# Fitting a Minibinder to a PIN-Family Toxin

How does a small helical protein cover exposed aromatic rings while satisfying the charges around them? Burying a ring is usually favorable, but taking water from a charged group is costly unless a partner replaces it. This is the problem posed by our target, the PIN-family toxin component of a Thiothrix toxin-antitoxin system.

Target sequence: MNQEKKRVIFDTNALISAVIKPDSFPSFVFEYAKTHEHLFYSSATLAELRRVVDLPKFETYRRRFGDNREGFFLSYQEQATEANPAFTVTDCRDKDDNKFLALALSVDAEIIVSGDSDLLVLNPYQNIRILTIRQYAQDRGLAD

Starting binder, 63 residues: LKEAIGRLSREERERLEELSIRAYKVAYNILEELERRGASEEEIEAINAVMGVLHRIFRYASQ

In silico complex, binder last:
């Protein structure tokens, strides 16, 4: 099957799933995406990820599975492209999620990978597919 | 494991990466079937261990 790289954005919830448990299915899928897709983030989405991943509720995972934050951020920023939209949108019920839609429009993204029902309900957003981690994996041939 | 995979040629690492993705897909399908039928904790742990090893092989081969 032809697996041409796609322009892909992962939302914060999807990235948290990948970072807190390094041998998990979400982590595998994200590591695939880092090498087989064109990933994008914005300064705003990266800042949200840094803030959320440090929340105390994830400390139990870090004790059990190791603290993977620094390596994750270094790899993510090295392999993904930073883009910062010059505009905003208001289509998502959760105002904090509109930055992912704006980013996707600005880079002509093909897929947003999301764990957030407020984003998922908007699928398809114009020509952008909004998929769960499992749906993205199915689309890319990583799962049936 | 990382050092051994790192000593492979680029062509060998690309092949190993491809194989690990294919194997992980099959293992994940097995996990989903086991969960659907309520399989024992031992069976679930075994397939998760296999998936973990395949994930690490993929990670090291793709770097």
């Amino acid at each position: 099957m032809n697996q041409e790289k796609k322009r892909v954005i992962f939302d914060t919830n999807a990235l948290i799933s990948a970072v807190i448990k390094p041998d998990s299915f979400p982590s595998f899928v994200f590591e695939y995406a880092k090498t087989h897709e064109h990933l994008f983030y914005s300064s705003a989405t990266l800042a949200e990820l840094r803030r959320v991943v440090d929340l105390p509720k994830f400390e139990t995972y870090r004790r059990r599975f190791g603290d993977n934050r620094e390596g994750f951020f270094l790899s993510y920023q090295e392999q993904a492209t930073e883009a910062n939209p010059a505009f905003t949108v208001t289509d998502c019920r959760d105002k904090d999620d509109n930055k992912f839609l704006a980013l996707a429009l600005s880079v002509d993204a093909e897929i947003i990978v999301s764990g957030d029902s407020d984003l998922l309900v908007l699928n398809p957003y114009q020509n952008i597919r909004i998929l769960t981690i499992r749906q993205y994996a199915q689309d890319r041939g990583l799962a049936d | 494991l990382k050092e051994a995979i790192g000593r492979l040629s680029r062509e060998e690492r690309e092949r190993l990466e491809e194989l690990s993705i294919r194997a992980y897909k099959v293992a994940y399908n097995i996990l989903e079937e086991l969960e659907r039928r309520g399989a024992s904790e031992e069976e679930i742990e075994a397939i998760n261990a296999v998936m973990g090893v395949l994930h690490r092989i993929f990670r090291y081969a793709s770097q």

Every structure and outcome here is computed, with nothing measured in a lab. The binder's second and third helices meet the target around its Phe25, Phe28 and Tyr32. Each variant makes swaps in the current lead, the best binder so far.

## N48E/H55K

On helix 3, Asn48 has no steady partner, while His55 hydrogen-bonds to the target's Pro22 backbone and rests against its Ser27, Phe28 and Glu31. Which is predicted to bind more tightly, N48E/H55K or the start?

The variant, which becomes the current lead. Lys55 keeps those contacts and adds a hydrogen bond to target Ser27. Glu48 pairs with target Lys21, and binder Glu45 with target Arg64. These polar links probably help, though neither swap is isolated.

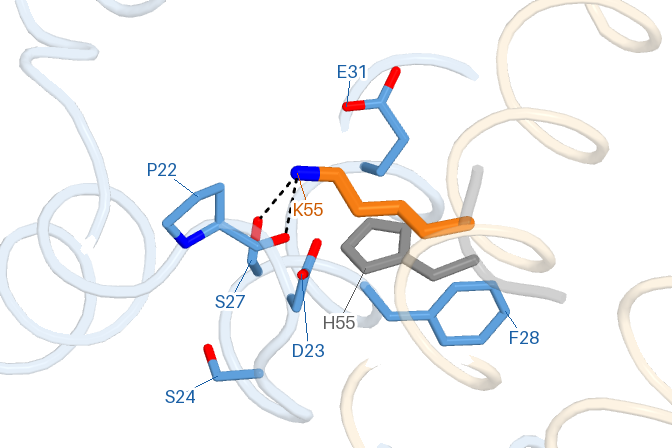
H55K is shown with the old side chain gray, the new one orange, and target residues, including Pro22, Ser27 and Glu31, blue. Only one of the repeated predictions is pictured each time, with dashes for its possible hydrogen bonds; the description keeps to bonds found in a majority of the models.

## I21Q/E48Y

Ile21, on helix 2, touches target Met1, Tyr32 and Leu142, and Glu48 pairs with target Lys21. Which way does I21Q/E48Y shift predicted affinity?

Downward. Gln21 loses target Met1, and Tyr48 only grazes target Asp23. The lost salt bridge and a polar amide among greasy neighbors may both contribute.

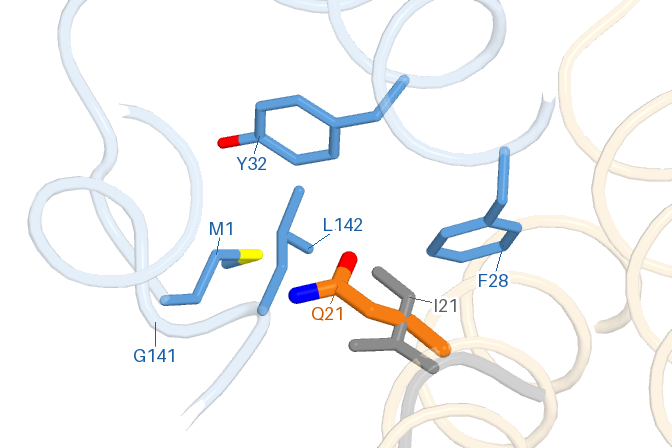
I21Q appears beside target Met1, Tyr32 and Leu142.

## F58W/R59N

Phe58, on helix 3, nestles among target Phe28, Glu31, Tyr32 and His36, and binder Arg59 leans on the same glutamate. Does F58W/R59N reduce predicted binding?

Yes, sharply. No reliable complex emerges, so the new contacts are unknown. Tryptophan may simply be too large here.

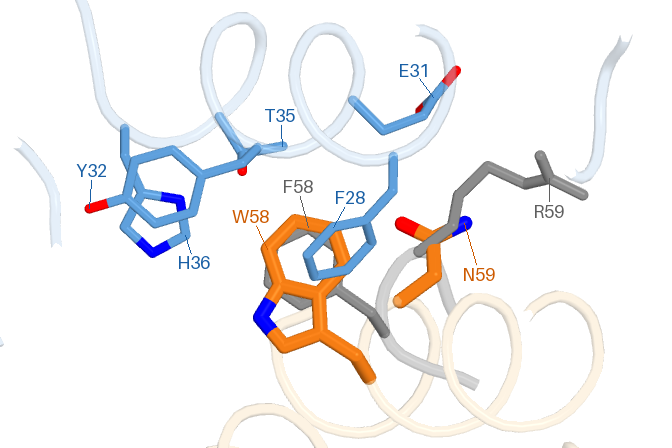
F58W/R59N is shown with target Phe28, Glu31, Tyr32 and His36.

## E17D/F58Y

Glu17, on helix 2, hydrogen-bonds to target His36, which binder Phe58 also touches. Is modelled binding impaired by E17D/F58Y?

Yes, severely, and the binder's placement is uncertain. Aspartate may reach too short, or position 58 may lack room for anything beyond phenylalanine.

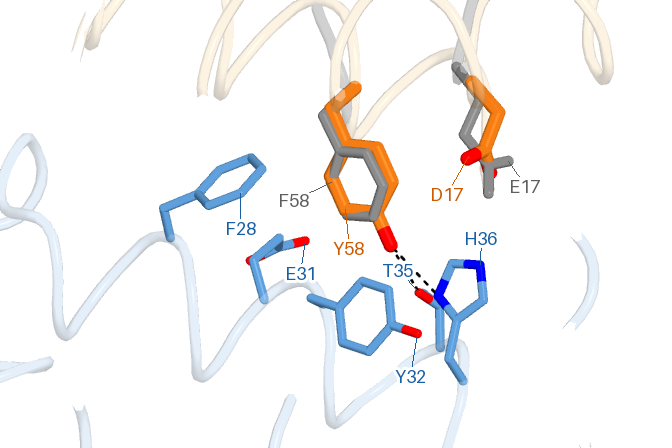
E17D/F58Y appears near target Tyr32, Thr35 and His36.

## E48N/K55L

Glu48 pairs with target Lys21, and Lys55 hydrogen-bonds to target Pro22 and Ser27. Which is expected to bind more tightly, E48N/K55L or the current lead?

The current lead, by far. The variant yields no trustworthy arrangement, plausibly because asparagine cannot form the salt bridge and leucine's side chain cannot hydrogen-bond.

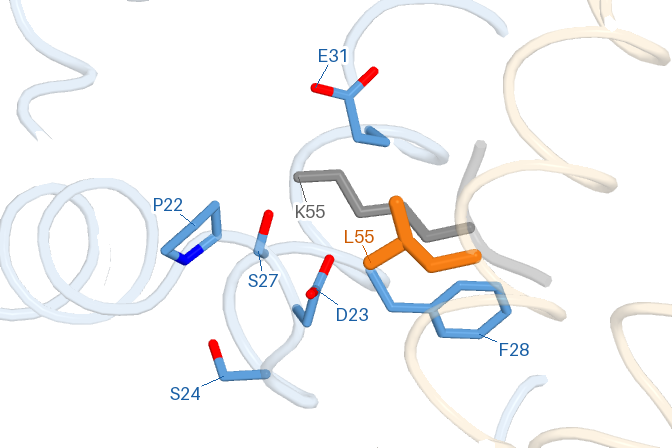
K55L is drawn with target Pro22, Ser27 and Phe28.

## Y28M/E48K

Tyr28, on helix 2, touches target Phe25, Arg134 and Ala143, hydrogen-bonding to the arginine. Glu48 pairs with target Lys21. Where does Y28M/E48K move computed affinity?

Down. Met28 keeps only target Phe25, and Lys48 merely brushes target Asp23. Reversing the charge near the target's lysine probably turns attraction into repulsion.

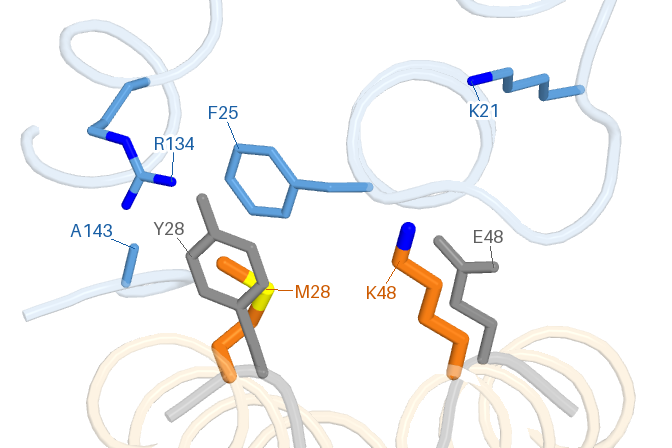
Y28M/E48K is shown with target Lys21, Phe25 and Arg134.

## E32Q/M51F

Glu32, on helix 2, forms a salt bridge with target Arg134, while Met51, on helix 3, skims target Asp23 and Phe25. Does E32Q/M51F weaken predicted binding?

It does. Gln32 has no steady partner, Phe51 skims only target Asp23, and binder Arg56 loses its bridge to that aspartate. Two lost charge pairs are the likely cost.

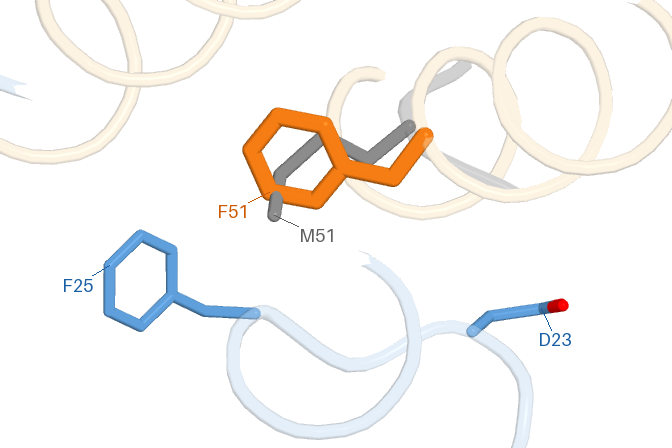
M51F appears beside target Asp23 and Phe25.

## Y24F

Tyr24, on helix 2, lies against target Phe25 and Phe28. Is predicted binding impaired by Y24F?

Not at all; it is enhanced, and this variant becomes the current lead. Phe24 touches the same rings, so the contacts alone do not explain the gain. Perhaps it avoids the cost of burying a hydroxyl.

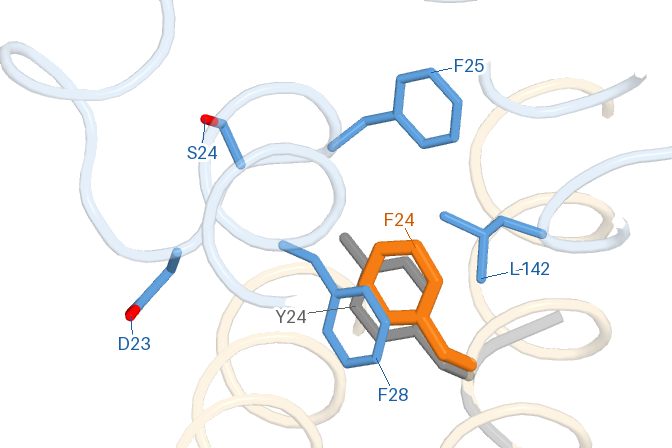
Y24F is shown against target Phe25 and Phe28.

## E48Y/S62Y

Glu48 pairs with target Lys21, and Ser62, near the binder's end, grazes target Thr35. Which is modelled to hold tighter, E48Y/S62Y or the current lead?

The current lead, by a wide margin. Tyr62 meets target Thr35 and His36 and hydrogen-bonds to the threonine's backbone, but Tyr48 forfeits the salt bridge. The new contacts apparently cannot repay that loss, or bring strain of their own.

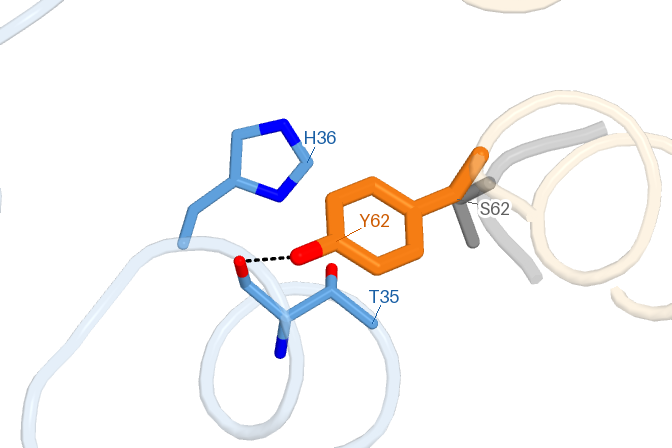
S62Y appears beside target Thr35 and His36.

## F24V/K55Q

Phe24 covers target Phe25 and Phe28, while Lys55 bonds to target Pro22 and Ser27. Which way does F24V/K55Q shift expected affinity?

Steeply downward. Val24 reaches both rings but probably covers less of them. Gln55 bonds instead to the backbone of target Asp23 and Ser24, and binder Arg59 loses a salt bridge to target Glu31.

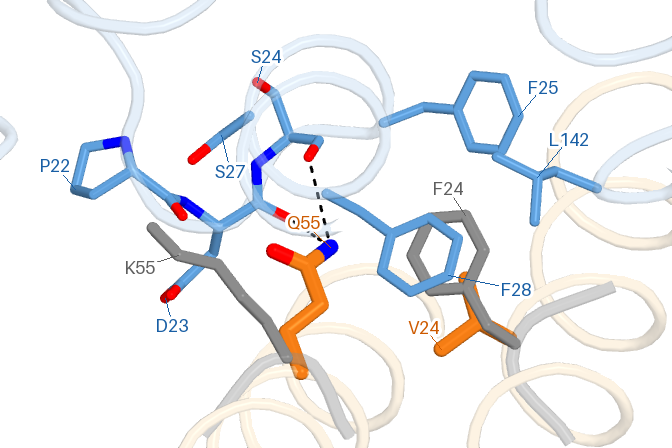
F24V/K55Q is drawn with target Asp23, Ser24, Phe25 and Phe28.

## L54P

Leu54, within helix 3, scarcely reaches target Phe28. Does L54P reduce computed binding?

Yes, greatly. Pro54 makes the same faint contact, but proline lacks a backbone amide hydrogen and probably distorts the helix carrying the binder's Lys55 and Phe58.

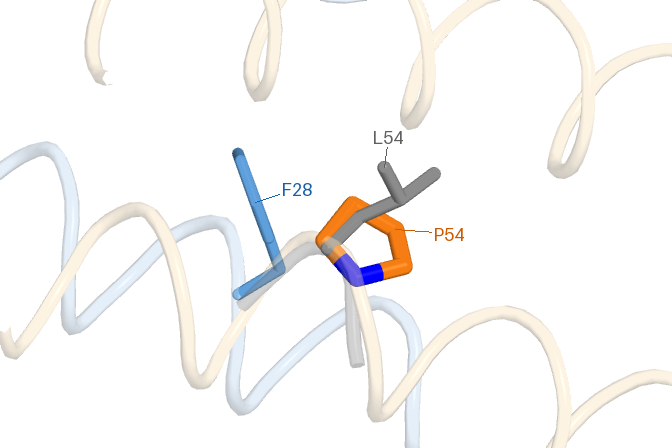
L54P is shown beside target Phe28.

## K25M/K55R

Lys25, on helix 2, lies along target Leu142 and Ala143 and pairs with target Asp144. Lys55 bonds to target Pro22 and Ser27. Is predicted binding impaired by K25M/K55R?

Yes, heavily, with no dependable structure to inspect. Methionine cannot keep the salt bridge, and arginine's broad tip may not fit where lysine's does.

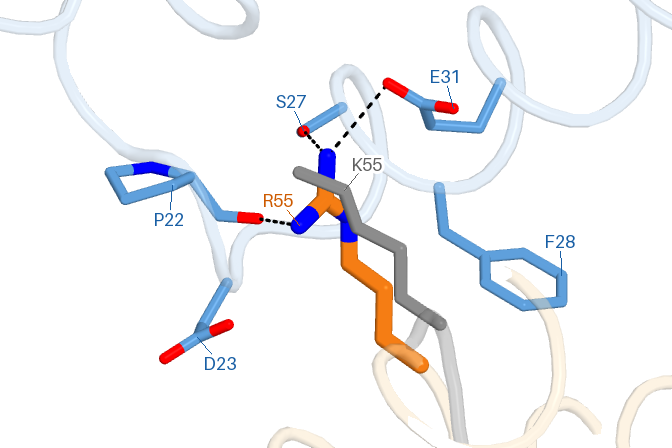
K55R appears among target Pro22, Ser27 and Glu31.

## K55L

Besides making two hydrogen bonds, Lys55 rests on target Ser27, Phe28 and Glu31. Which is predicted to bind better, K55L alone or the current lead?

The current lead, by a long way. Leu55 still touches target Ser27 and Phe28 but loses both bonds. Binder Tyr28, Glu45 and Met51 also lose interactions, suggesting that lysine's tip helps seat the whole binder.

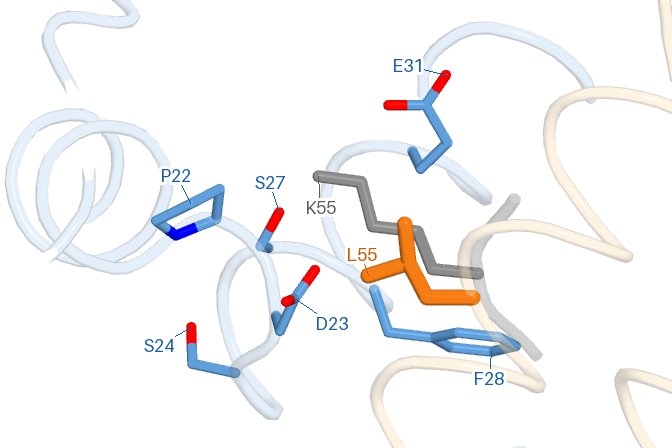
K55L is shown with target Pro22, Ser27, Phe28 and Glu31.

## Y28W

Tyr28 touches target Phe25 and hydrogen-bonds to target Arg134. In which direction does Y28W move modelled affinity?

Far downward. Trp28 contacts target Phe25 and Ala143 without the hydrogen bond. The larger ring may fit poorly, though the contacts do not establish that.

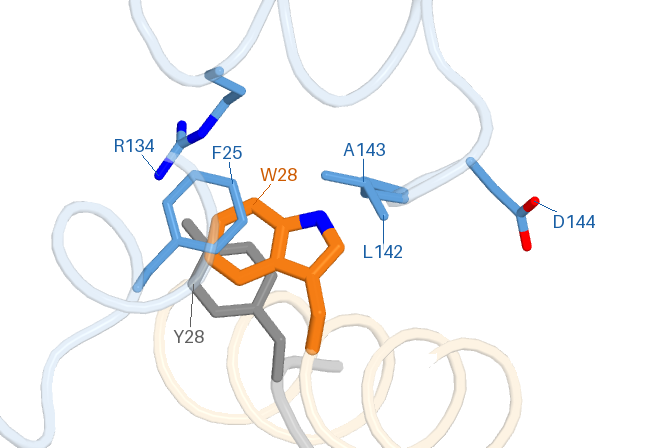
Y28W appears near target Phe25, Arg134 and Ala143.

## Y28N/L31Y

Tyr28 again starts against target Phe25 and Arg134, while Leu31, a turn along helix 2, has no steady partner. Does Y28N/L31Y reduce predicted binding?

No, it increases it, and both swaps join the current lead. Asn28 keeps target Phe25 but loses the bond to the arginine, and Tyr31 only brushes target Lys21. That bond seems dispensable here, but the contacts explain neither the gain nor which swap supplies it.

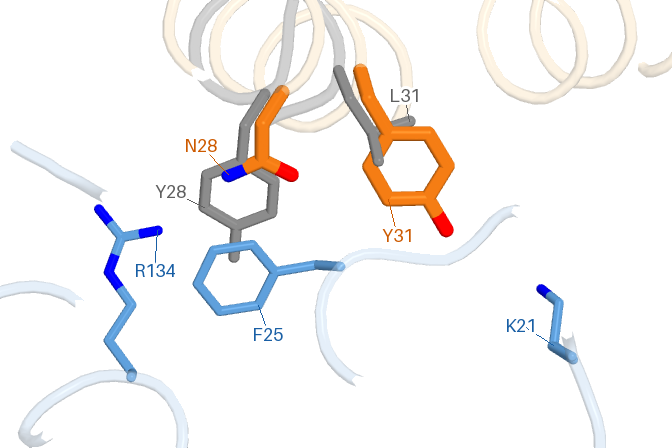
Y28N/L31Y is drawn with target Lys21, Phe25 and Arg134.

## K25F/N29Q

On helix 2, Lys25 and Asn29 hold target Asp144 by a salt bridge and a hydrogen bond respectively. Is computed binding impaired by K25F/N29Q?

Yes. The new ring touches target Phe25, Phe28, Val29, Leu142 and Ala143, and binder Tyr31 bonds to target Lys21. However, both links to the aspartate vanish, and binder Met51 and Phe58 each lose a contact. These losses seem to outweigh the added packing.

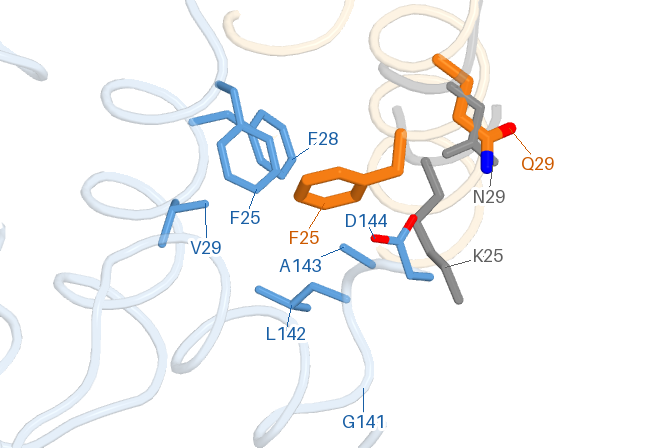
K25F/N29Q appears with target Phe25, Val29, Leu142 and Asp144.

## E17F/R59K

Glu17 bonds to target His36, and Arg59 pairs with target Glu31. Which is expected to hold tighter, E17F/R59K or the current lead?

The current lead, by far. Phe17 rests on target Tyr32 and His36, while Lys59 keeps the charge but loses the bridge. Binder Glu18 gains a bond to the target's Met1 backbone as binder Ile21, Asn29 and Met51 lose contacts, suggesting an unfavorable shift in seating.

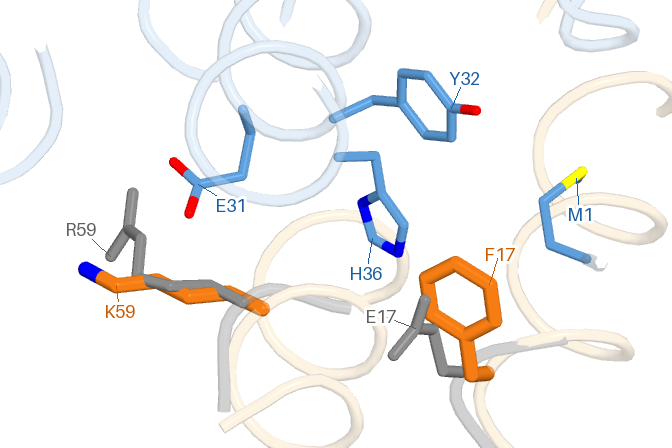
E17F/R59K is shown with target Glu31, Tyr32 and His36.

## E32A

Glu32 pairs with target Arg134. Which way does E32A shift predicted affinity?

Downward. Ala32 makes no lasting contact. This single swap agrees with the earlier glutamine variant, suggesting that the negative charge matters.

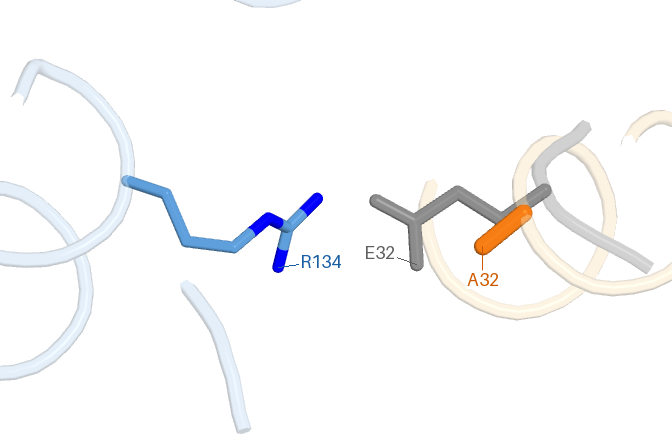
E32A appears beside target Arg134.

## E17T/S62Q

Glu17 bonds to target His36, and Ser62 grazes target Thr35. Does E17T/S62Q reduce modelled binding?

No, it holds about level, and the current lead stays. Thr17 hardly reaches the histidine, while Gln62 settles against the target's threonine. The changes may cancel, or neither may matter much.

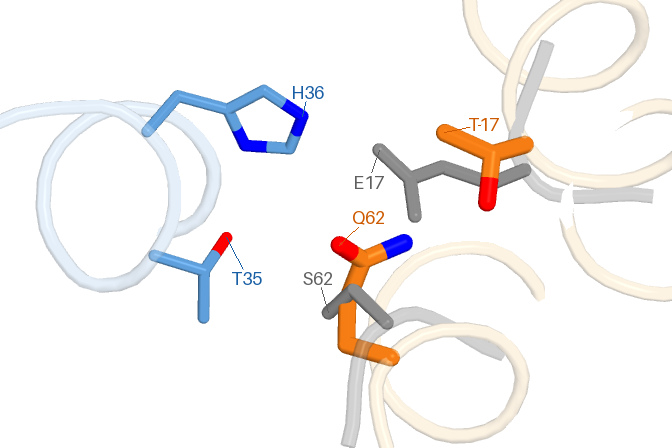
E17T/S62Q is shown with target Thr35 and His36.

## What this target wants

The best design carries Y24F/Y28N/L31Y/N48E/H55K. Its interface is modelled with confidence, and it is predicted to bind far better than the start.

Final sequence: LKEAIGRLSREERERLEELSIRAFKVANNIYEELERRGASEEEIEAIEAVMGVLKRIFRYASQ

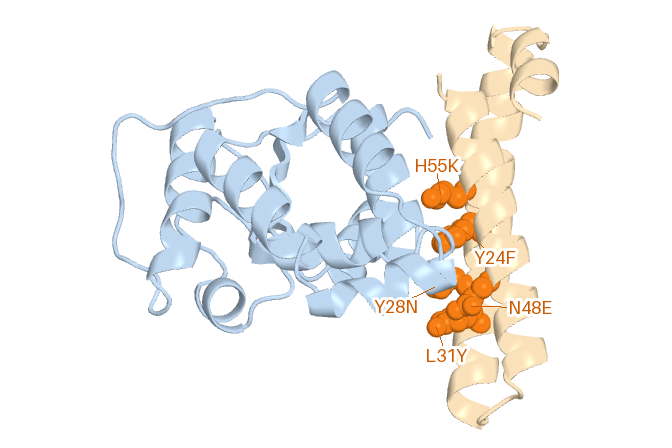
The final complex shows the target in pale blue, the binder in pale orange, and the side chains changed from the start as orange spheres.

The predictions favor a closely fitted hydrophobic center, with binder Ile21, Phe24 and Phe58 covering target Phe25, Phe28 and Tyr32. Beside it they favor lysine at binder position 55, bonding to target Pro22 and Ser27. Every variant that replaces this lysine fares far worse.

Around that center they favor complementary polar partners: binder Glu32 for target Arg134, Glu48 for target Lys21, Arg59 for target Glu31, and Lys25 and Asn29 for target Asp144. Of these, only Glu32 is tested alone. Binder Asn28 and Tyr31 are favored as a pair, while positions 17 and 62 tolerate modest polar swaps made together.

The predictions argue against proline within helix 3, tryptophan at binder position 28, probably any ring larger than phenylalanine's at 58, and giving up a salt bridge for extra aromatic contact.